# Reading an antibody interface with a DUF6455 protein

The target is a DUF6455 domain-containing protein from Yoonia sediminilitoris, and the sequence may represent one domain of it. The binder is an antibody Fv with a heavy chain (HC) and a light chain (LC), each numbered sequentially rather than by an antibody scheme. Every structure and effect on binding here is a computed best guess, and none is measured.

Target: MKPMGEPRKHYWQVLKMANATGTPLQAAFEDGDLGSADFADLITKCQRCPQPEKCSVILDRVRKLPDTPDFCPNRETYARLRRQA

Starting design: VH: EVQLQESGPSLVKPSQTLSLTCSVTGDSVSRADWSWIRKFPGNKLEYMGYIDYLGSADYHPSLKSRISITRDTSKNQYYLQLNSVTTEDTATYYCASFSGSVWGAGTTVTVSS VL: DIVLTQSPATLSVTPGDSVSLSCRASQSVDKNLHWYQQKSHESPRLLIKYVSYLMSGIPSRFSGSGSGTDFTLSINSVETEDFGMYFCQQDKSDPWTFGGGTKLEIK

The starting design sits on two patches. The HC meets target residues D60 to R63, where a helix runs into a loop. HC D27 forms a salt bridge with target R61, while HC D33, Y50, Y53, F98 and S99 gather along this stretch. From CDR-L3, LC D94 and W96 help enclose target R63. At the second patch, LC K31, Y50 and Y53 lie against a target helix bearing W12 and K16.

Each step tests a mutation on the incumbent, the best design so far.

## Step 1: HC D33->E

HC D33, in CDR-H1, shares a backbone hydrogen bond with target R61, rests against V62 and hydrogen-bonds to the backbone of R63. Does glutamate here make a better binder?

Prediction: No, a poorer one. The variant has no reliable pose. Glutamate keeps the charge but adds a carbon, which may carry its carboxylate past the target backbone.

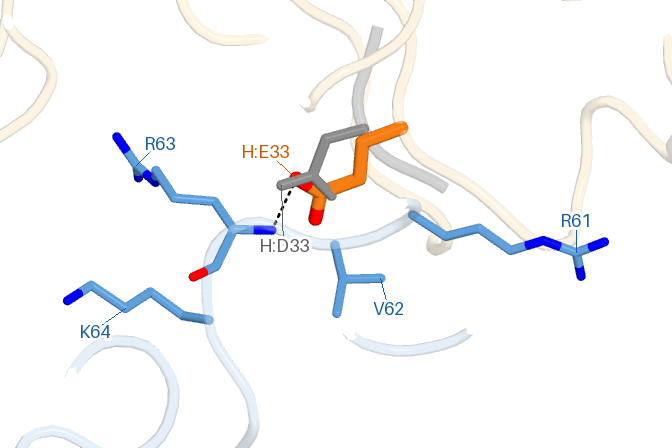
HC D33->E beside target R61 to K64, with the old side chain gray, the new one orange and target residues blue. The close-ups each come from a single predicted structure, whose polar contacts are dashed; the text counts only contacts that most of the models share.

## Step 2: HC F98->M

HC F98, in CDR-H3, lies against target V62 and R63. Where does the methionine variant stand relative to the incumbent?

Prediction: Level with it, so the incumbent stays. Methionine keeps the contact with target R63 but loses V62. Its long, flexible chain may replace enough of the ring's surface to compensate.

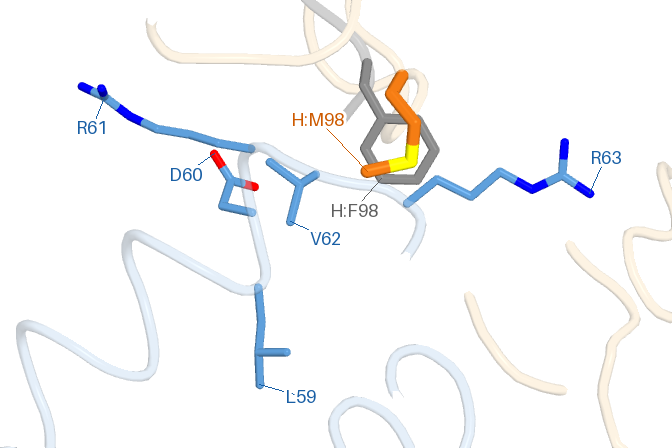
HC F98->M beside target L59 to R63.

## Step 3: LC Y50->M

LC Y50, in CDR-L2, covers target W12 and K16. True or false: methionine here would favor binding.

Prediction: False; binding is essentially unaffected, and tyrosine stays. Methionine touches target W12 and L15. Nearby, LC D30 reaches target Q26 while LC K31 leaves W12. This looks like an even trade along a partly hydrophobic helix face.

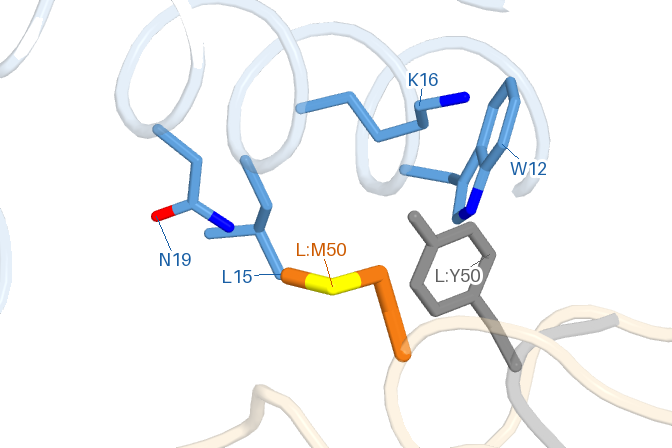
LC Y50->M with target W12, L15, K16 and N19.

## Step 4: LC K31->R

LC K31, in CDR-L1, leans on target W12. Does arginine impair binding?

Prediction: No, binding is left intact, though without a gain worth keeping. Arginine only grazes target Y11, W12 and L15, suggesting that either long, positive side chain can occupy this spot.

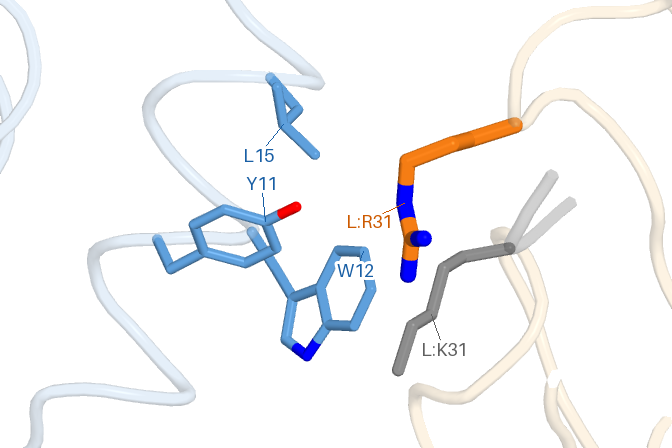
LC K31->R with target Y11, W12 and L15.

## Step 5: HC D33->L

HC D33 holds the backbone of target R61 and R63 and touches V62. Is the leucine version a better binder?

Prediction: No, it is poorer, and the model cannot place it confidently. Leucine resembles aspartate in shape, but its side chain cannot hydrogen-bond. Together with glutamate, this suggests that both reach and polarity matter.

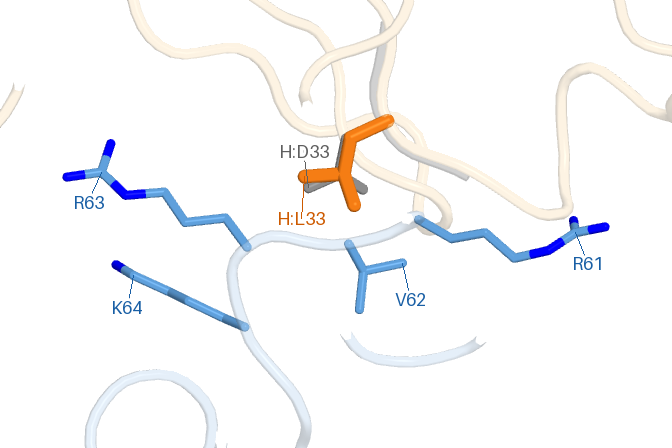
HC D33->L laid onto the earlier design's pose, with target R61 to K64.

## Step 6: HC Y50->W

HC Y50, in CDR-H2, lies against target R63. Where does a tryptophan here place the design?

Prediction: Ahead, and it becomes the incumbent. Tryptophan still meets target R63, which gains a salt bridge with HC D58 and a contact with HC D33. HC R31 adds a backbone hydrogen bond to target R61, while HC S99 loosens from target D60 and LC K31 from target W12. The broader ring probably gives the arginine's flat, positive end a better resting surface beside the acidic residues.

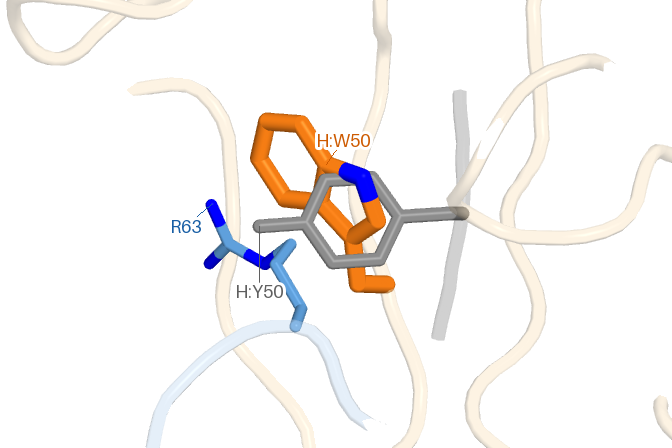
HC Y50->W with target R63.

## Step 7: LC Y50->R

In the new incumbent, LC Y50 covers target W12 and K16 and also hydrogen-bonds to N19. True or false: arginine here would favor binding.

Prediction: False; it strongly disfavors binding. No dependable pose emerges. Since neutral methionine is tolerated earlier, a likely culprit is the positive charge placed near target K16.

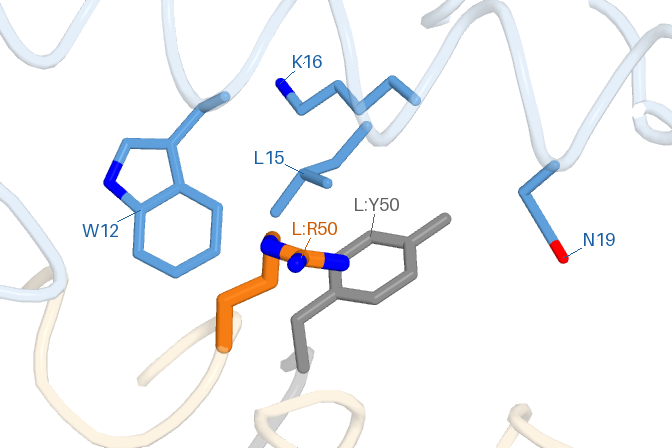
LC Y50->R with target W12, L15, K16 and N19.

## Step 8: HC S99->N

HC S99, in CDR-H3, now only brushes target D60. Does asparagine impair binding?

Prediction: No, it improves binding and joins HC W50 in the incumbent. Asparagine hydrogen-bonds to the backbone of target D60. Its extra length plausibly spans a gap that serine no longer closes.

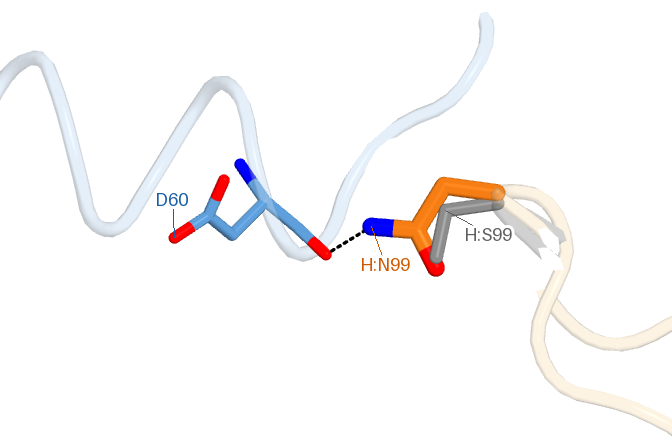
HC S99->N with target D60.

## Step 9: LC D91->K

LC D91, in CDR-L3, hydrogen-bonds to target N19. Does lysine make a better binder?

Prediction: No, a much poorer one, with no trustworthy pose. Lysine reverses the charge and is considerably longer. Either could disturb a close polar contact, and this mutation cannot separate the two.

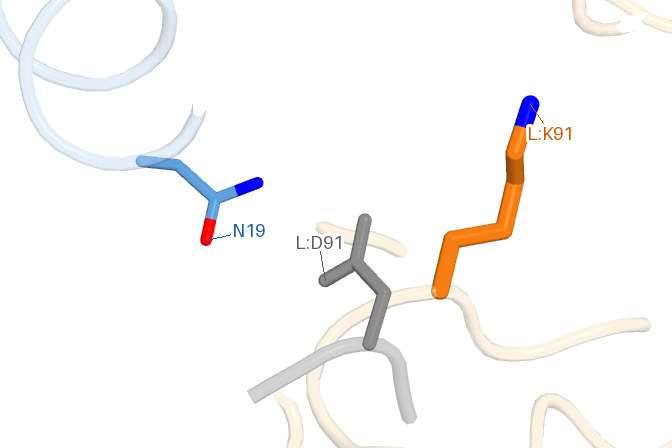
LC D91->K with target N19.

## Step 10: LC W96->Y

LC W96, in CDR-L3, flanks target R63. How does the tyrosine variant compare with the incumbent?

Prediction: They are level, and tryptophan stays. Tyrosine keeps the contact and adds a hydrogen bond to target R63, perhaps offsetting its smaller ring. An extra hydrogen bond need not bring a net gain.

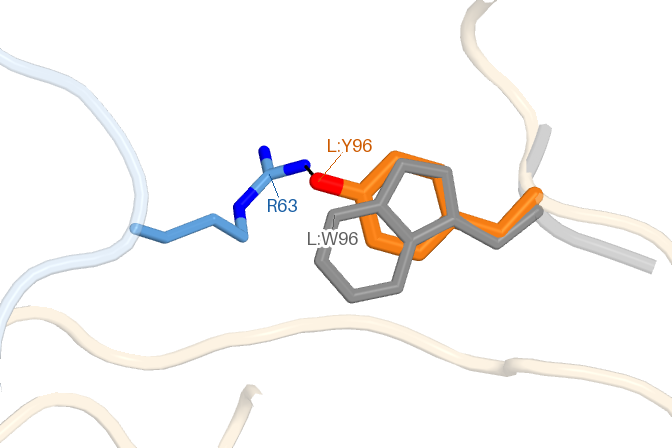
LC W96->Y with target R63.

## Step 11: LC D91->S

LC D91 still has its hydrogen bond to target N19. True or false: serine here would favor binding.

Prediction: True, and the incumbent now carries HC W50, HC N99 and LC S91. Serine keeps a hydrogen bond to target N19 and adds one involving backbone. LC N32 trades its own hydrogen bond to that residue for a packing contact. A small, neutral side chain probably lets the loop settle more closely around the target's asparagine.

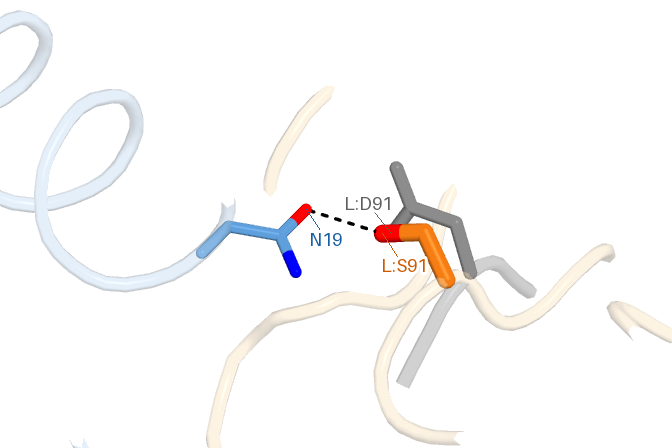
LC D91->S with target N19.

## Step 12: LC D30->L

LC D30, in CDR-L1, now touches target Q26 and hydrogen-bonds to the backbone of A27. Does leucine impair binding?

Prediction: Yes, severely. Leucine keeps the contact with target Q26 but loses the hydrogen bond. LC N32 leaves target N19, and LC Y50 loses both its hydrogen bond to N19 and its contact with L15. New contacts from HC D58 to target K64 and LC K31 to target W12 do not compensate. Aspartate suits exposed backbone near the start of a helix, and may steady the whole LC patch from there.

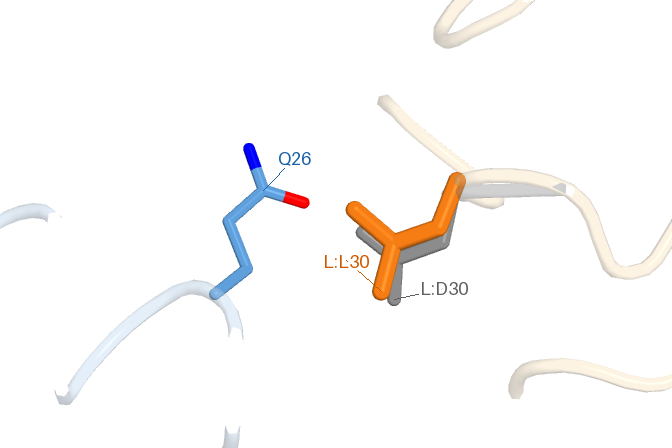
LC D30->L with target Q26, the old binder laid onto the new pose.

## Step 13: LC K92->L

LC K92, in CDR-L3, makes only glancing contact with target N19. Is the leucine version a better binder?

Prediction: No, it is poorer. Leucine brushes target N19 just as lightly, so the contacts do not explain the loss.

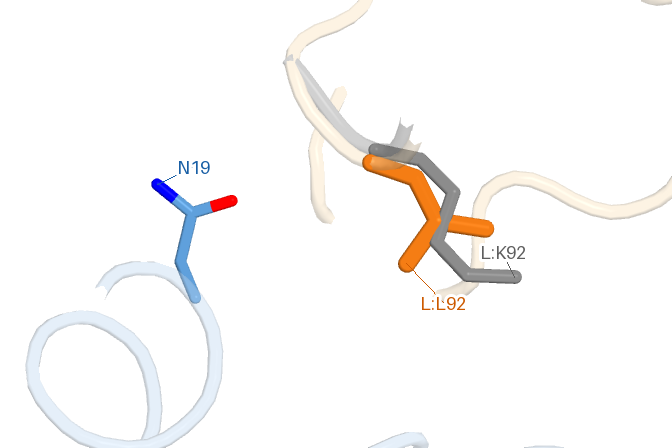
LC K92->L with target N19.

## Step 14: LC S91->N

LC S91 makes two hydrogen bonds to target N19, one involving backbone. Where does the asparagine variant stand?

Prediction: Behind the incumbent. Only the backbone bond survives. LC N32 and LC Y50 lose, respectively, their packing and hydrogen bond with target N19, although HC D58 gains a salt bridge with target K64. With aspartate, asparagine and lysine all trailing serine, limited room is the simplest inference.

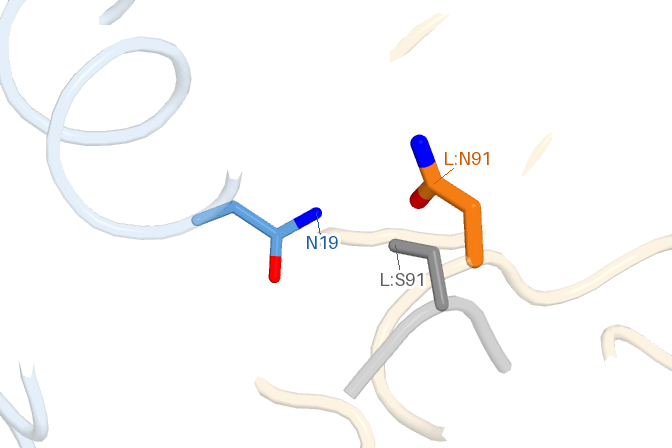
LC S91->N with target N19.

## Step 15: HC F98->L

HC F98 now spans target D60, R61, V62 and R63. True or false: leucine here would favor binding.

Prediction: False; it greatly disfavors binding. The pose shifts, and leucine touches only target R63. That arginine loses its contacts with HC D33 and D58, and HC R31 loses its backbone bond to target R61. Methionine is tolerated in the starting design, so the shorter, branched leucine may lack the necessary reach, though the surroundings have also changed since then.

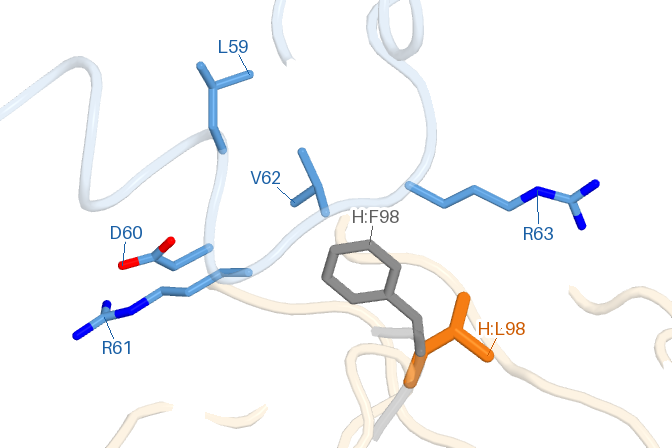
HC F98->L beside target L59 to R63.

## Step 16: LC S52->V

LC S52, in CDR-L2, just skims target W12. Does valine impair binding?

Prediction: Yes, badly. Valine makes fuller contact with target W12, but LC Y50 loses its contacts with target L15 and N19, including the hydrogen bond. The added bulk may prop the loop away from the helix.

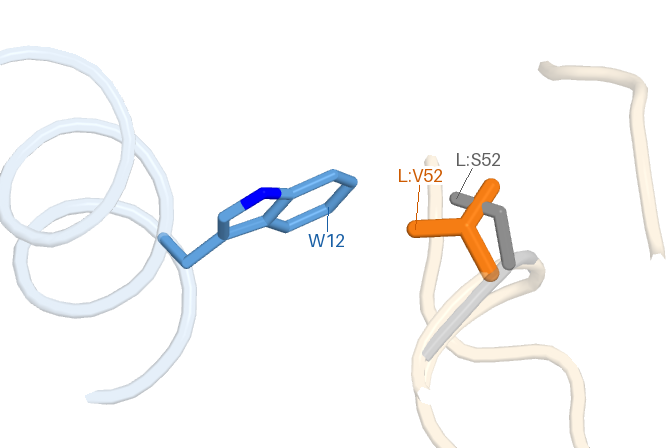
LC S52->V with target W12, the old binder laid onto the new pose.

## Step 17: HC D33->V

HC D33 retains its hydrogen bonds to the backbone of target R61 and R63, and rests against both V62 and R63. Does valine make a better binder?

Prediction: No, a far poorer one, whose pose is uncertain. Like leucine, valine offers no polar side chain, and its branching may also crowd the paired backbones. Among the residues tried, only aspartate seems to combine suitable length and chemistry.

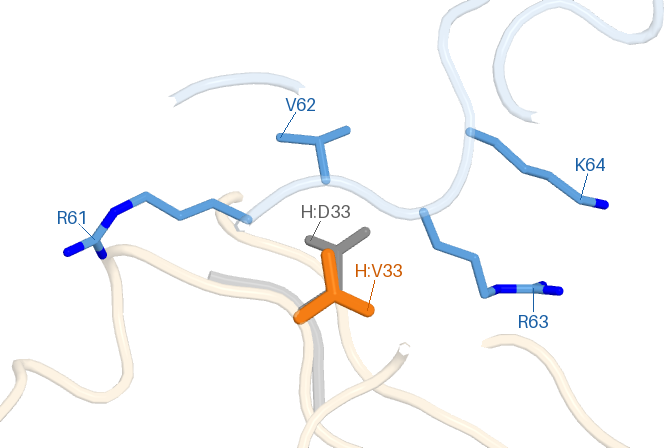
HC D33->V laid onto the earlier design's pose, with target R61 to K64.

## The resulting design

The best design carries HC Y50->W, HC S99->N and LC D91->S. It is predicted to bind far better than the start, with a confidently modelled interface.

Final design: VH: EVQLQESGPSLVKPSQTLSLTCSVTGDSVSRADWSWIRKFPGNKLEYMGWIDYLGSADYHPSLKSRISITRDTSKNQYYLQLNSVTTEDTATYYCASFNGSVWGAGTTVTVSS VL: DIVLTQSPATLSVTPGDSVSLSCRASQSVDKNLHWYQQKSHESPRLLIKYVSYLMSGIPSRFSGSGSGTDFTLSINSVETEDFGMYFCQQSKSDPWTFGGGTKLEIK

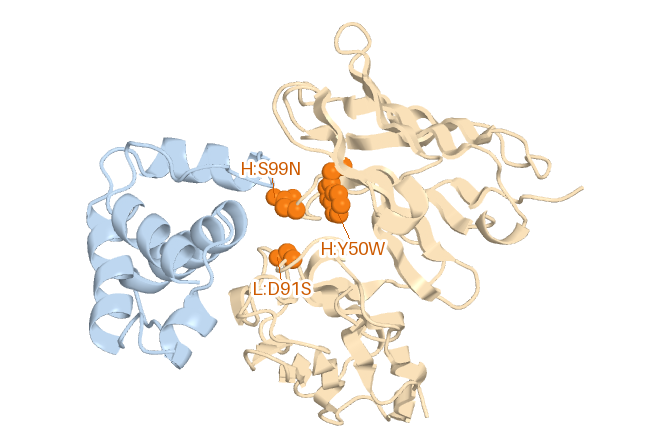
The whole final complex, with the target pale blue, the binder pale orange and side chains that differ from the start shown as orange spheres.

## What this target wants

Along target D60 to K64, the predictions favor surrounding R63 with aromatic rings and acids: tryptophan at HC 50, tryptophan or tyrosine at LC 96, and the aspartates at HC 58 and LC 94, whose roles are read from contacts alone. They favor a short aspartate at HC 33 and asparagine at HC 99 for bonding to target backbone, with the reach of phenylalanine, or possibly methionine, at HC 98.

Along the target's W12 to N19 helix, they favor an uncharged, sizeable residue at LC 50, preferably tyrosine for its bond to N19, and small serines at LC 52 and LC 91. Aspartate at LC 30 appears to secure this patch through the backbone of target A27, while LC 31 accepts lysine or arginine.

The predictions argue against lengthening HC D33, replacing either backbone-binding aspartate with a hydrophobic residue, placing leucine at HC 98 or LC 92, and putting a long positive side chain at LC 50 or LC 91. Even at lightly touching positions, added bulk can cost more in neighboring contacts than it gains.